# Side-chain replacements in a minibinder for a Sulfuricurvum thioredoxin

The starting design was a 69-residue minibinder directed at thioredoxin from Sulfuricurvum. Its structures and all binding effects described here were predicted by computer, not observed in experiments.

Target sequence: MKKIIFTLLVLTFSLFGADIKWEKDIVSAVDRAAKEKKPLMVLVTKNGCRWCEVLKEKTLKTPKVVSIVNHDFVAYEGVVDEGTVPPSLMTQGTPATWFIKGKSPMFEPIMGAVESEDFLKALDIVKQEYKKSATQK

Starting binder sequence: DFLELARRRFREFERVEENPTREALRELRDFIEEARDYIENNEPSDEEIEYFFRFQLLYIIYKYHLRNQ

The predicted pose of the binder on its target:
Amino acid sequence: MKKIIFTLLVLTFSLFGADIKWEKDIVSAVDRAAKEKKPLMVLVTKNGCRWCEVLKEKTLKTPKVVSIVNHDFVAYEGVVDEGTVPPSLMTQGTPATWFIKGKSPMFEPIMGAVESEDFLKALDIVKQEYKKSATQK
Amino acid sequence: DFLELARRRFREFERVEENPTREALRELRDFIEEARDYIENNEPSDEEIEYFFRFQLLYIIYKYHLRNQ
Repeated sequence: MKKIIFTLLVLTFSLFGADIKWEKDIVSAVDRAAKEKKPLMVLVTKNGCRWCEVLKEKTLKTPKVVSIVNHDFVAYEGVVDEGTVPPSLMTQGTPATWFIKGKSPMFEPIMGAVESEDFLKALDIVKQEYKKSATQK
Repeated sequence: DFLELARRRFREFERVEENPTREALRELRDFIEEARDYIENNEPSDEEIEYFFRFQLLYIIYKYHLRNQ
């Protein structure tokens, strides 16, 4: 009885916060972000990109990062090699991280990778700026 | 050594994070372009890439504080 309850709790917890919920396409990502009044995070990567791998497999796998992105953002990944990067968001290098309000970038893209503590600071600033713009308009 | 320069410049820019001037914003932008040029023309270390990200984040923070003035 204890083992069954513990197993069910582990499965339920894993389903709610294990990985970032990447949107399947940019159109649905923009629409959902607008509907839910959340900033859209767009990650631009390519195959064979060392820093993309560090960002995606370490920083973006951090439980607190996953929780905040899944709860407070909508997330989309465009991959250069797959042709899924929106043309207006294409960057010279990868990884690049865009933050979008509505259909417009809030800032220039942030190039590179960083550990979770600094990435969390970035997410917090974006949430504050997004909220401020929404309340002032 | 670019890494030592980045560490020093980051501390300088970070010191005024809470109340930057428009001049500091311009200086930070200029340094970000210098860092971008270095990144594009060299094989940067992990730590240099992390500082590049952090400078760009600091620029956003500067704009945030100056937008309210």

The binder's third helix lay across the target's Trp51, the loop from Phe107 to Glu115, and the helix from Asp118 to Lys132. Along it, Ile49, Phe53, Leu57, Ile60 and Ile61 supplied nonpolar contacts. Binder residues Glu17, Arg29, Asp46, Arg54 and Arg67 formed salt bridges with the target's Lys121, Glu108, Arg50, Asp118 and Glu129, respectively. Each variant was made from the running best, initially this design, and every replacement was in the binder.

## 1. Ala35 to Val and Ile49 to Val

With Ala35 to Val and Ile49 to Val, the predicted association deteriorated sharply. Ala35, in helix 2, had made no lasting target contact, while Ile49 had rested on the target's Trp51 and Gly112. The variant could not be placed reliably on the target, leaving the cause open.

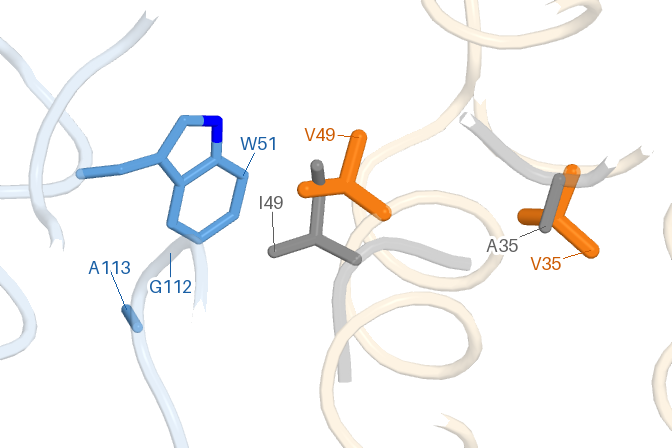
Ile49 to Val and Ala35 to Val, with target Trp51, Gly112 and Ala113; old side chains are gray, new ones orange and target residues blue. Throughout, dashed lines are the polar contacts of just the one model drawn; some don't hold up in repeat predictions, and the text doesn't count them.

## 2. Arg29 to Gln and Ile49 to Lys

After Arg29 to Gln and Ile49 to Lys, the binder showed a large loss in predicted affinity. No dependable binding arrangement emerged. Glutamine could not keep Arg29's salt bridge to the target's Glu108, and lysine brought charge to a nonpolar contact with Trp51. Either could have hurt.

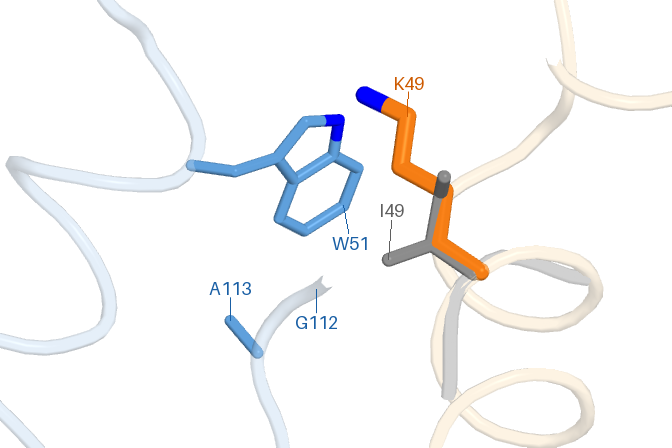
Ile49 to Lys, with the variant laid onto the earlier pose beside target Trp51, Gly112 and Ala113.

## 3. Phe53 to Val and Leu57 to Tyr

All told, the variant with Phe53 to Val and Leu57 to Tyr was predicted to bind more weakly. Its position on the target was uncertain. Phe53 had covered the target's Ile110, Gly112, Ala113, Val114 and Phe119, probably too much surface for valine. Tyrosine may also have crowded Leu57's place against target Lys121 and Ala122.

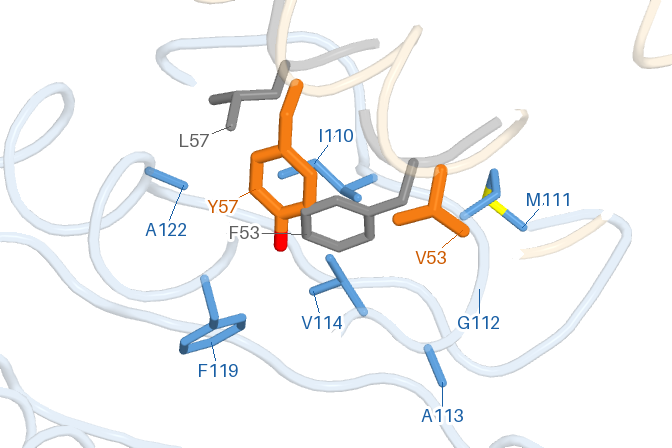
Phe53 to Val and Leu57 to Tyr, with target Ile110 through Val114, Phe119 and Ala122.

## 4. Ile49 to Val and Gln56 to Arg

In silico, Ile49 to Val with Gln56 to Arg raised affinity greatly, and this variant became the running best. Val49 kept the target's Trp51 but lost Gly112. Arg56 lay against target Met111, without glutamine's hydrogen bond to that backbone or its contact with Ile110.

Elsewhere, the binder's Glu50 and Phe53 gained Trp51, and Glu17 settled against Lys121. Phe52 left Met111, and Phe53 left Ile110 and Val114. The helix seemed to have reseated, but this variant alone could not show which replacement helped.

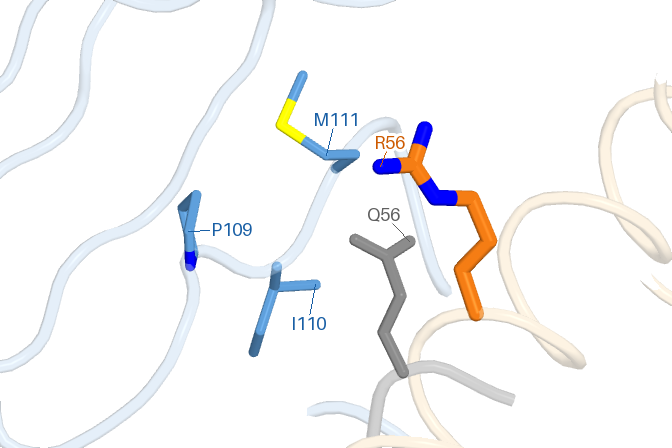
Gln56 to Arg, with target Pro109, Ile110 and Met111.

## 5. Glu50 to Asp and Phe53 to Gln

With Glu50 to Asp and Phe53 to Gln, the modelled association became far poorer. No convincing placement was found. Aspartate retained a negative charge that had sat near the target's Glu115, while glutamine replaced the ring lying on Trp51, Gly112 and Ala113. Losing that nonpolar cover was a plausible, though not isolated, cause.

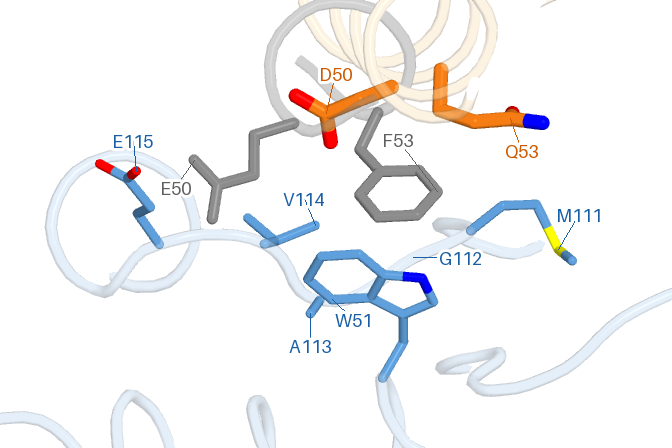
Phe53 to Gln and Glu50 to Asp, with target Trp51 and Met111 through Glu115.

## 6. Arg56 to Lys and Arg67 to Gln

After Arg56 to Lys and Arg67 to Gln, predicted affinity stayed about level with the running best, which was retained. Lysine, also long and positive, kept the contact with target Met111. Gln67 gave up the salt bridge to target Glu129, suggesting that this pairing contributed little.

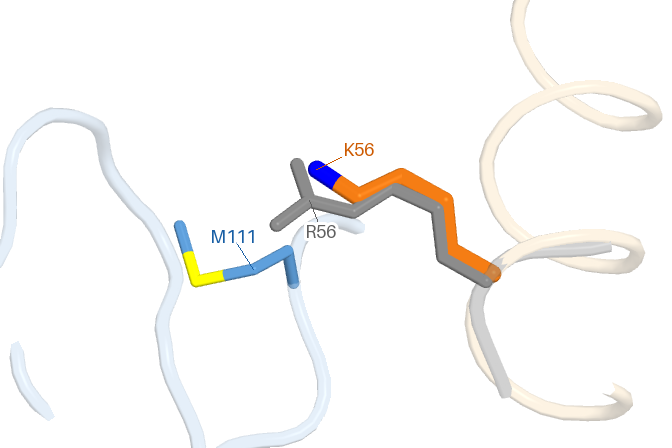
Arg56 to Lys, with target Met111.

## 7. Val49 to Leu and Phe53 to Tyr

All told, the variant with Val49 to Leu and Phe53 to Tyr was computed to bind far more weakly. Leu49 lost the target's Trp51, and Tyr53 left Trp51, Gly112 and Ala113 for Met111. Contacts from binder Glu50 to Trp51 and Glu17 to Lys121 also went, as did a salt bridge from Lys63 to Glu108. Leucine's different branching or tyrosine's hydroxyl may have displaced the helix.

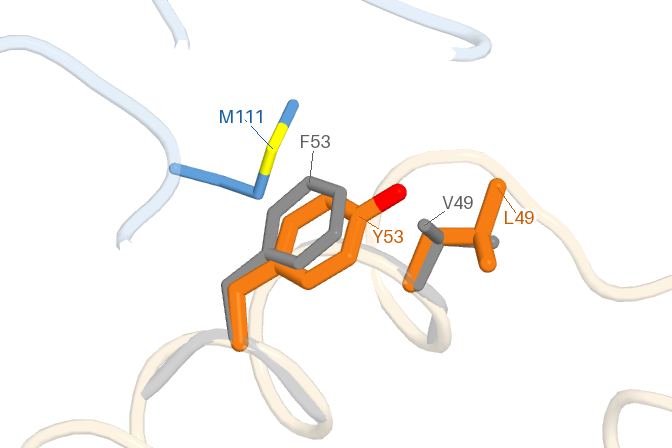
Phe53 to Tyr and Val49 to Leu, with the old binder laid onto the new pose beside target Met111.

## 8. Glu50 to Arg

In silico, Glu50 to Arg raised affinity, making this variant the running best. Glutamate had touched the target's Trp51 but sat close to the like-charged Glu115. Arginine kept Trp51, lay against Glu115 and formed a salt bridge with it. Turning repulsion into attraction probably explained the gain.

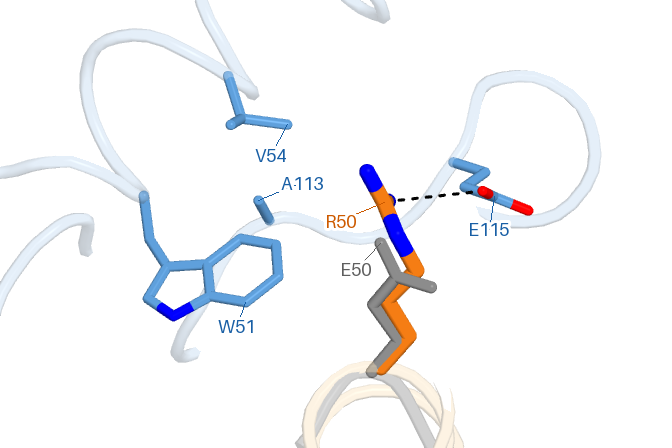
Glu50 to Arg, with target Trp51, Val54, Ala113 and Glu115.

## 9. Phe53 to Glu

With Phe53 to Glu, the predicted association deteriorated severely. Glutamate kept the target's Gly112 and reached Met111, but lost Trp51 and Ala113. Binder Val49 also left Trp51 and Tyr64 left Phe107, although binder Arg50 gained a hydrogen bond to the Ala113 backbone. This single replacement suggested that a carboxylate was a poor substitute for a ring on this nonpolar patch.

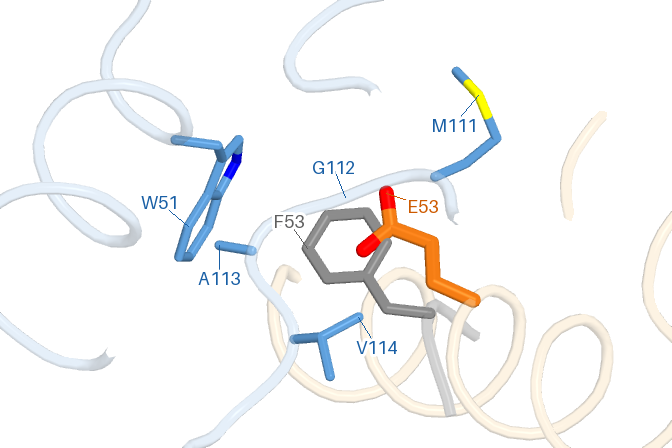
Phe53 to Glu, with target Trp51 and Met111 through Val114.

## 10. Asn68 to Ser

After Asn68 to Ser, the binder showed rough parity in predicted affinity, and the running best stood. Asparagine had hydrogen-bonded to the target's Lys132, which the shorter serine only grazed. That bond at the helix's end was apparently worth little, perhaps because water could replace it.

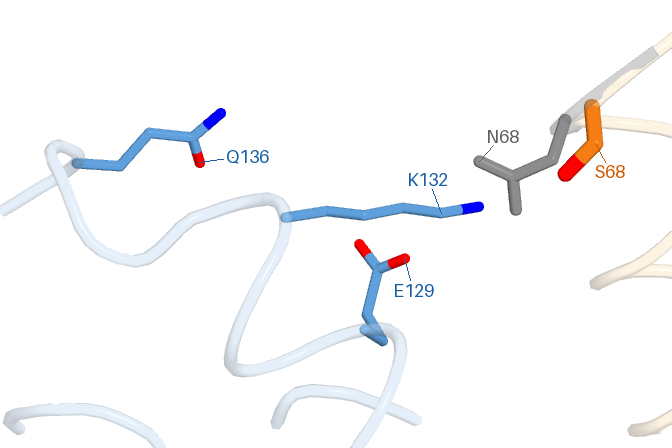
Asn68 to Ser, with target Glu129, Lys132 and Gln136.

## 11. Val49 to Ile

All told, the Val49 to Ile variant was predicted to bind about as before, and Val49 stayed. Both beta-branched side chains rested on the target's Trp51. Because this reversal cost nothing evident, Arg56 was the likelier source of the gain in variant 4, and Val35 of the loss in variant 1, although the backgrounds differed.

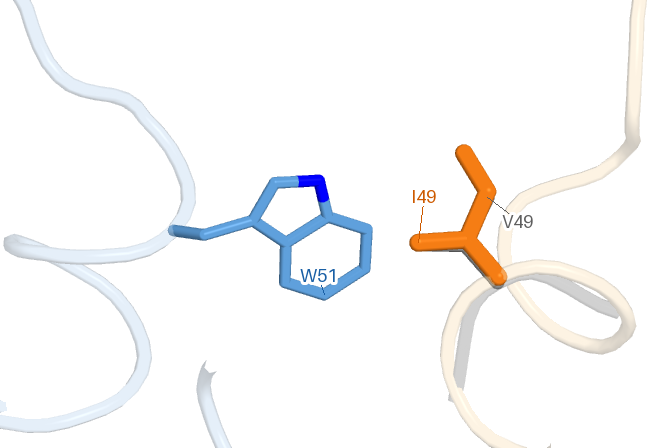
Val49 to Ile, with target Trp51.

## 12. Arg54 to Phe and Arg67 to Glu

In silico, Arg54 to Phe with Arg67 to Glu lowered affinity greatly. The binder could not be positioned with confidence. Phenylalanine removed Arg54's salt bridge to the target's Asp118. Arg67 by then only brushed target Met106, Phe107 and Glu129, but glutamate there could have been repelled by Glu129, so both replacements remained suspect.

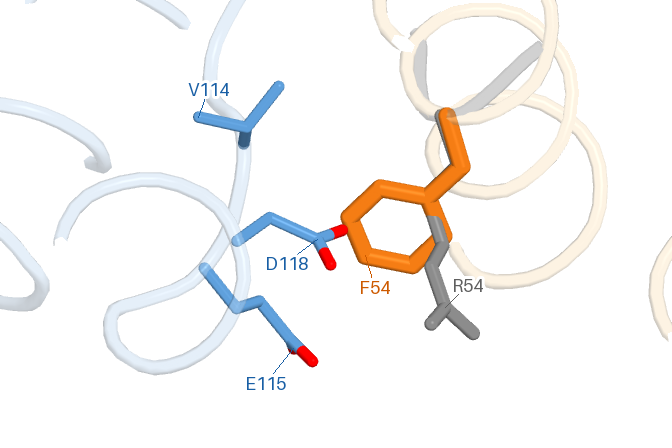
Arg54 to Phe, with the variant laid onto the earlier pose beside target Val114, Glu115 and Asp118.

## 13. Glu14 to Gln

With Glu14 to Gln, the modelled association seemed to hold, and the running best was unchanged. Both side chains reached from helix 1 to make only glancing contact with the target's Lys121, so the charge probably mattered little.

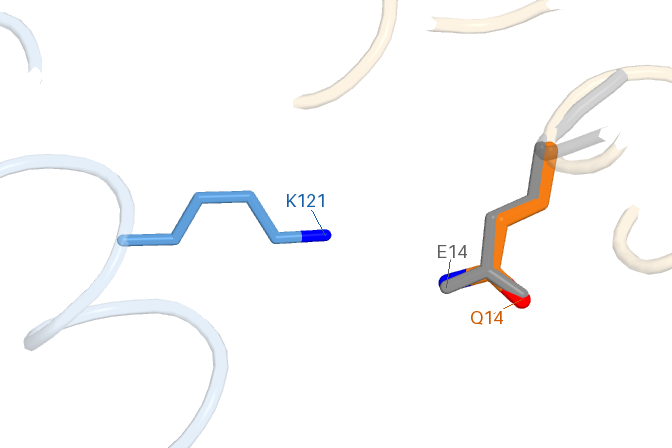
Glu14 to Gln, with target Lys121.

## 14. Asp46 to Thr and Arg67 to Phe

After Asp46 to Thr and Arg67 to Phe, the binder showed a steep drop in predicted affinity. Thr46 kept the target's Trp51 but lost the salt bridge to the target's Arg50. Phe67 made no lasting contact where arginine had made only faint ones. The broken bridge was the likelier cause, though it was not tested alone.

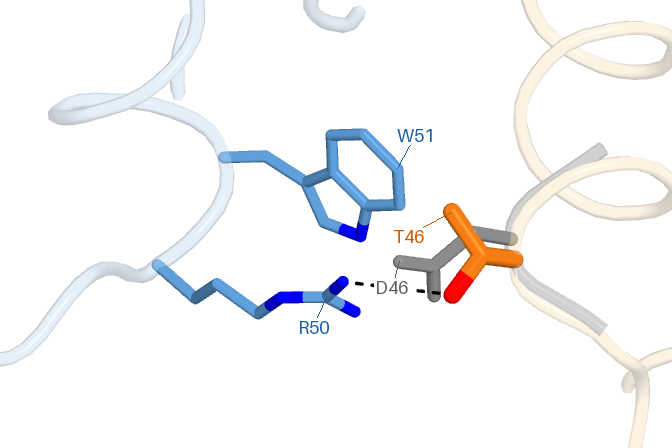
Asp46 to Thr, with target Arg50 and Trp51.

## 15. Tyr64 to Phe and Arg67 to Asn

All told, the variant with Tyr64 to Phe and Arg67 to Asn was computed to bind much the same, and was not carried forward. Phe64 kept the target's Ile125 and traded Phe107 and Glu129 for Gln128, while binder Ile60 gained Ile110. Asn67 had no persistent partner. Neither the hydroxyl nor the arginine seemed essential.

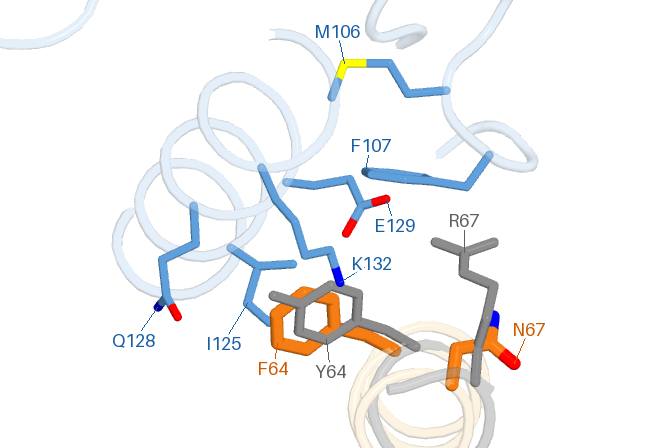
Tyr64 to Phe and Arg67 to Asn, with target Met106, Phe107, Ile125, Gln128, Glu129 and Lys132.

## 16. Arg56 to Asp

In silico, Arg56 to Asp lowered affinity. Arginine had lain against the target's Met111, which the short aspartate scarcely reached. Given the tolerance of lysine, this position probably favored length, positive charge or both.

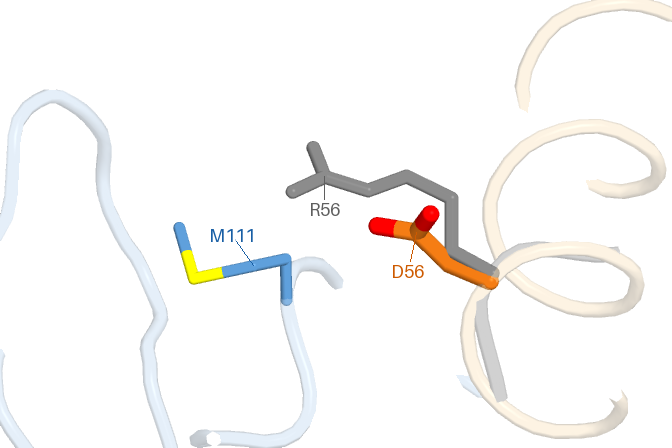
Arg56 to Asp, with target Met111.

## 17. Asp46 to Phe and Phe53 to Leu

With Asp46 to Phe and Phe53 to Leu, the predicted association deteriorated greatly. No trustworthy placement remained. Phe46 could not form the salt bridge to target Arg50, and leucine offered no flat ring to Trp51, Gly112 and Ala113. Their effects could not be separated.

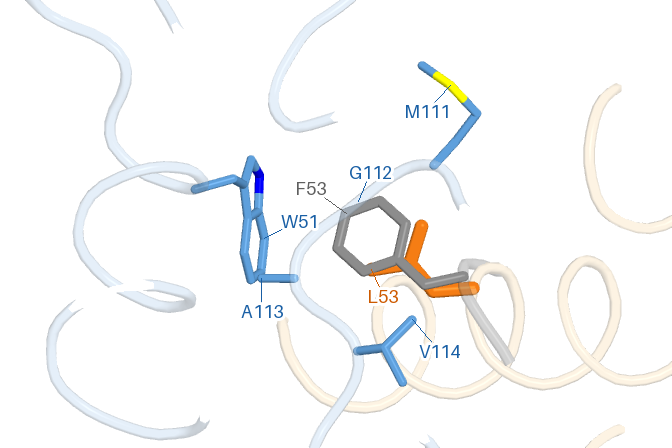
Phe53 to Leu, with target Trp51 and Met111 through Val114.

## What the target wants from a binder

The overall best was variant 8, carrying Ile49 to Val, Glu50 to Arg and Gln56 to Arg. It was predicted to bind far better than the starting design, with a confidently modelled interface.

Final binder sequence: DFLELARRRFREFERVEENPTREALRELRDFIEEARDYIENNEPSDEEVRYFFRFRLLYIIYKYHLRNQ

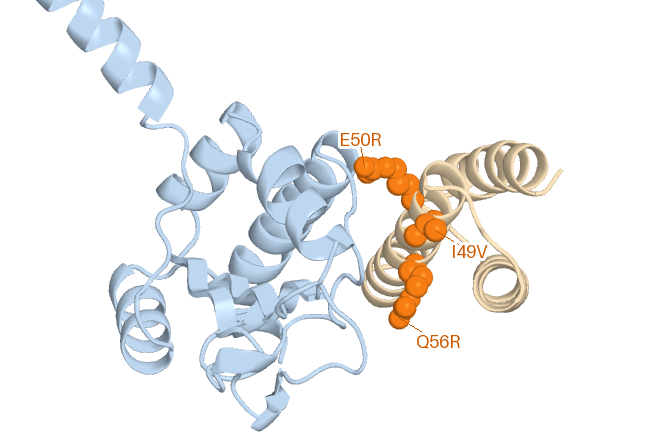
The final complex, with the target pale blue, the binder pale orange and side chains that differ from the start as orange spheres.

The predictions favored phenylalanine at binder position 53, covering the target's Trp51, Gly112 and Ala113. Every variant that changed it fared worse, although only glutamate was tried alone. Position 49 accepted valine or isoleucine against Trp51, and position 56 suited arginine or lysine against Met111.

Around this core they favored complementary charges, most clearly binder Arg50 opposite Glu115. Paired replacements also argued for keeping Asp46 opposite the target's Arg50, and Arg54 opposite Asp118. Binder Leu57, Ile60 and Ile61 continued the nonpolar face but were never varied alone. Position 64 accepted either tyrosine or phenylalanine, while positions 14, 67 and 68 tolerated neutral polar residues.

Above all, the predictions argued against acidic side chains at binder positions 50, 53 and 56, and against changes that pulled the helix off the target's Trp51.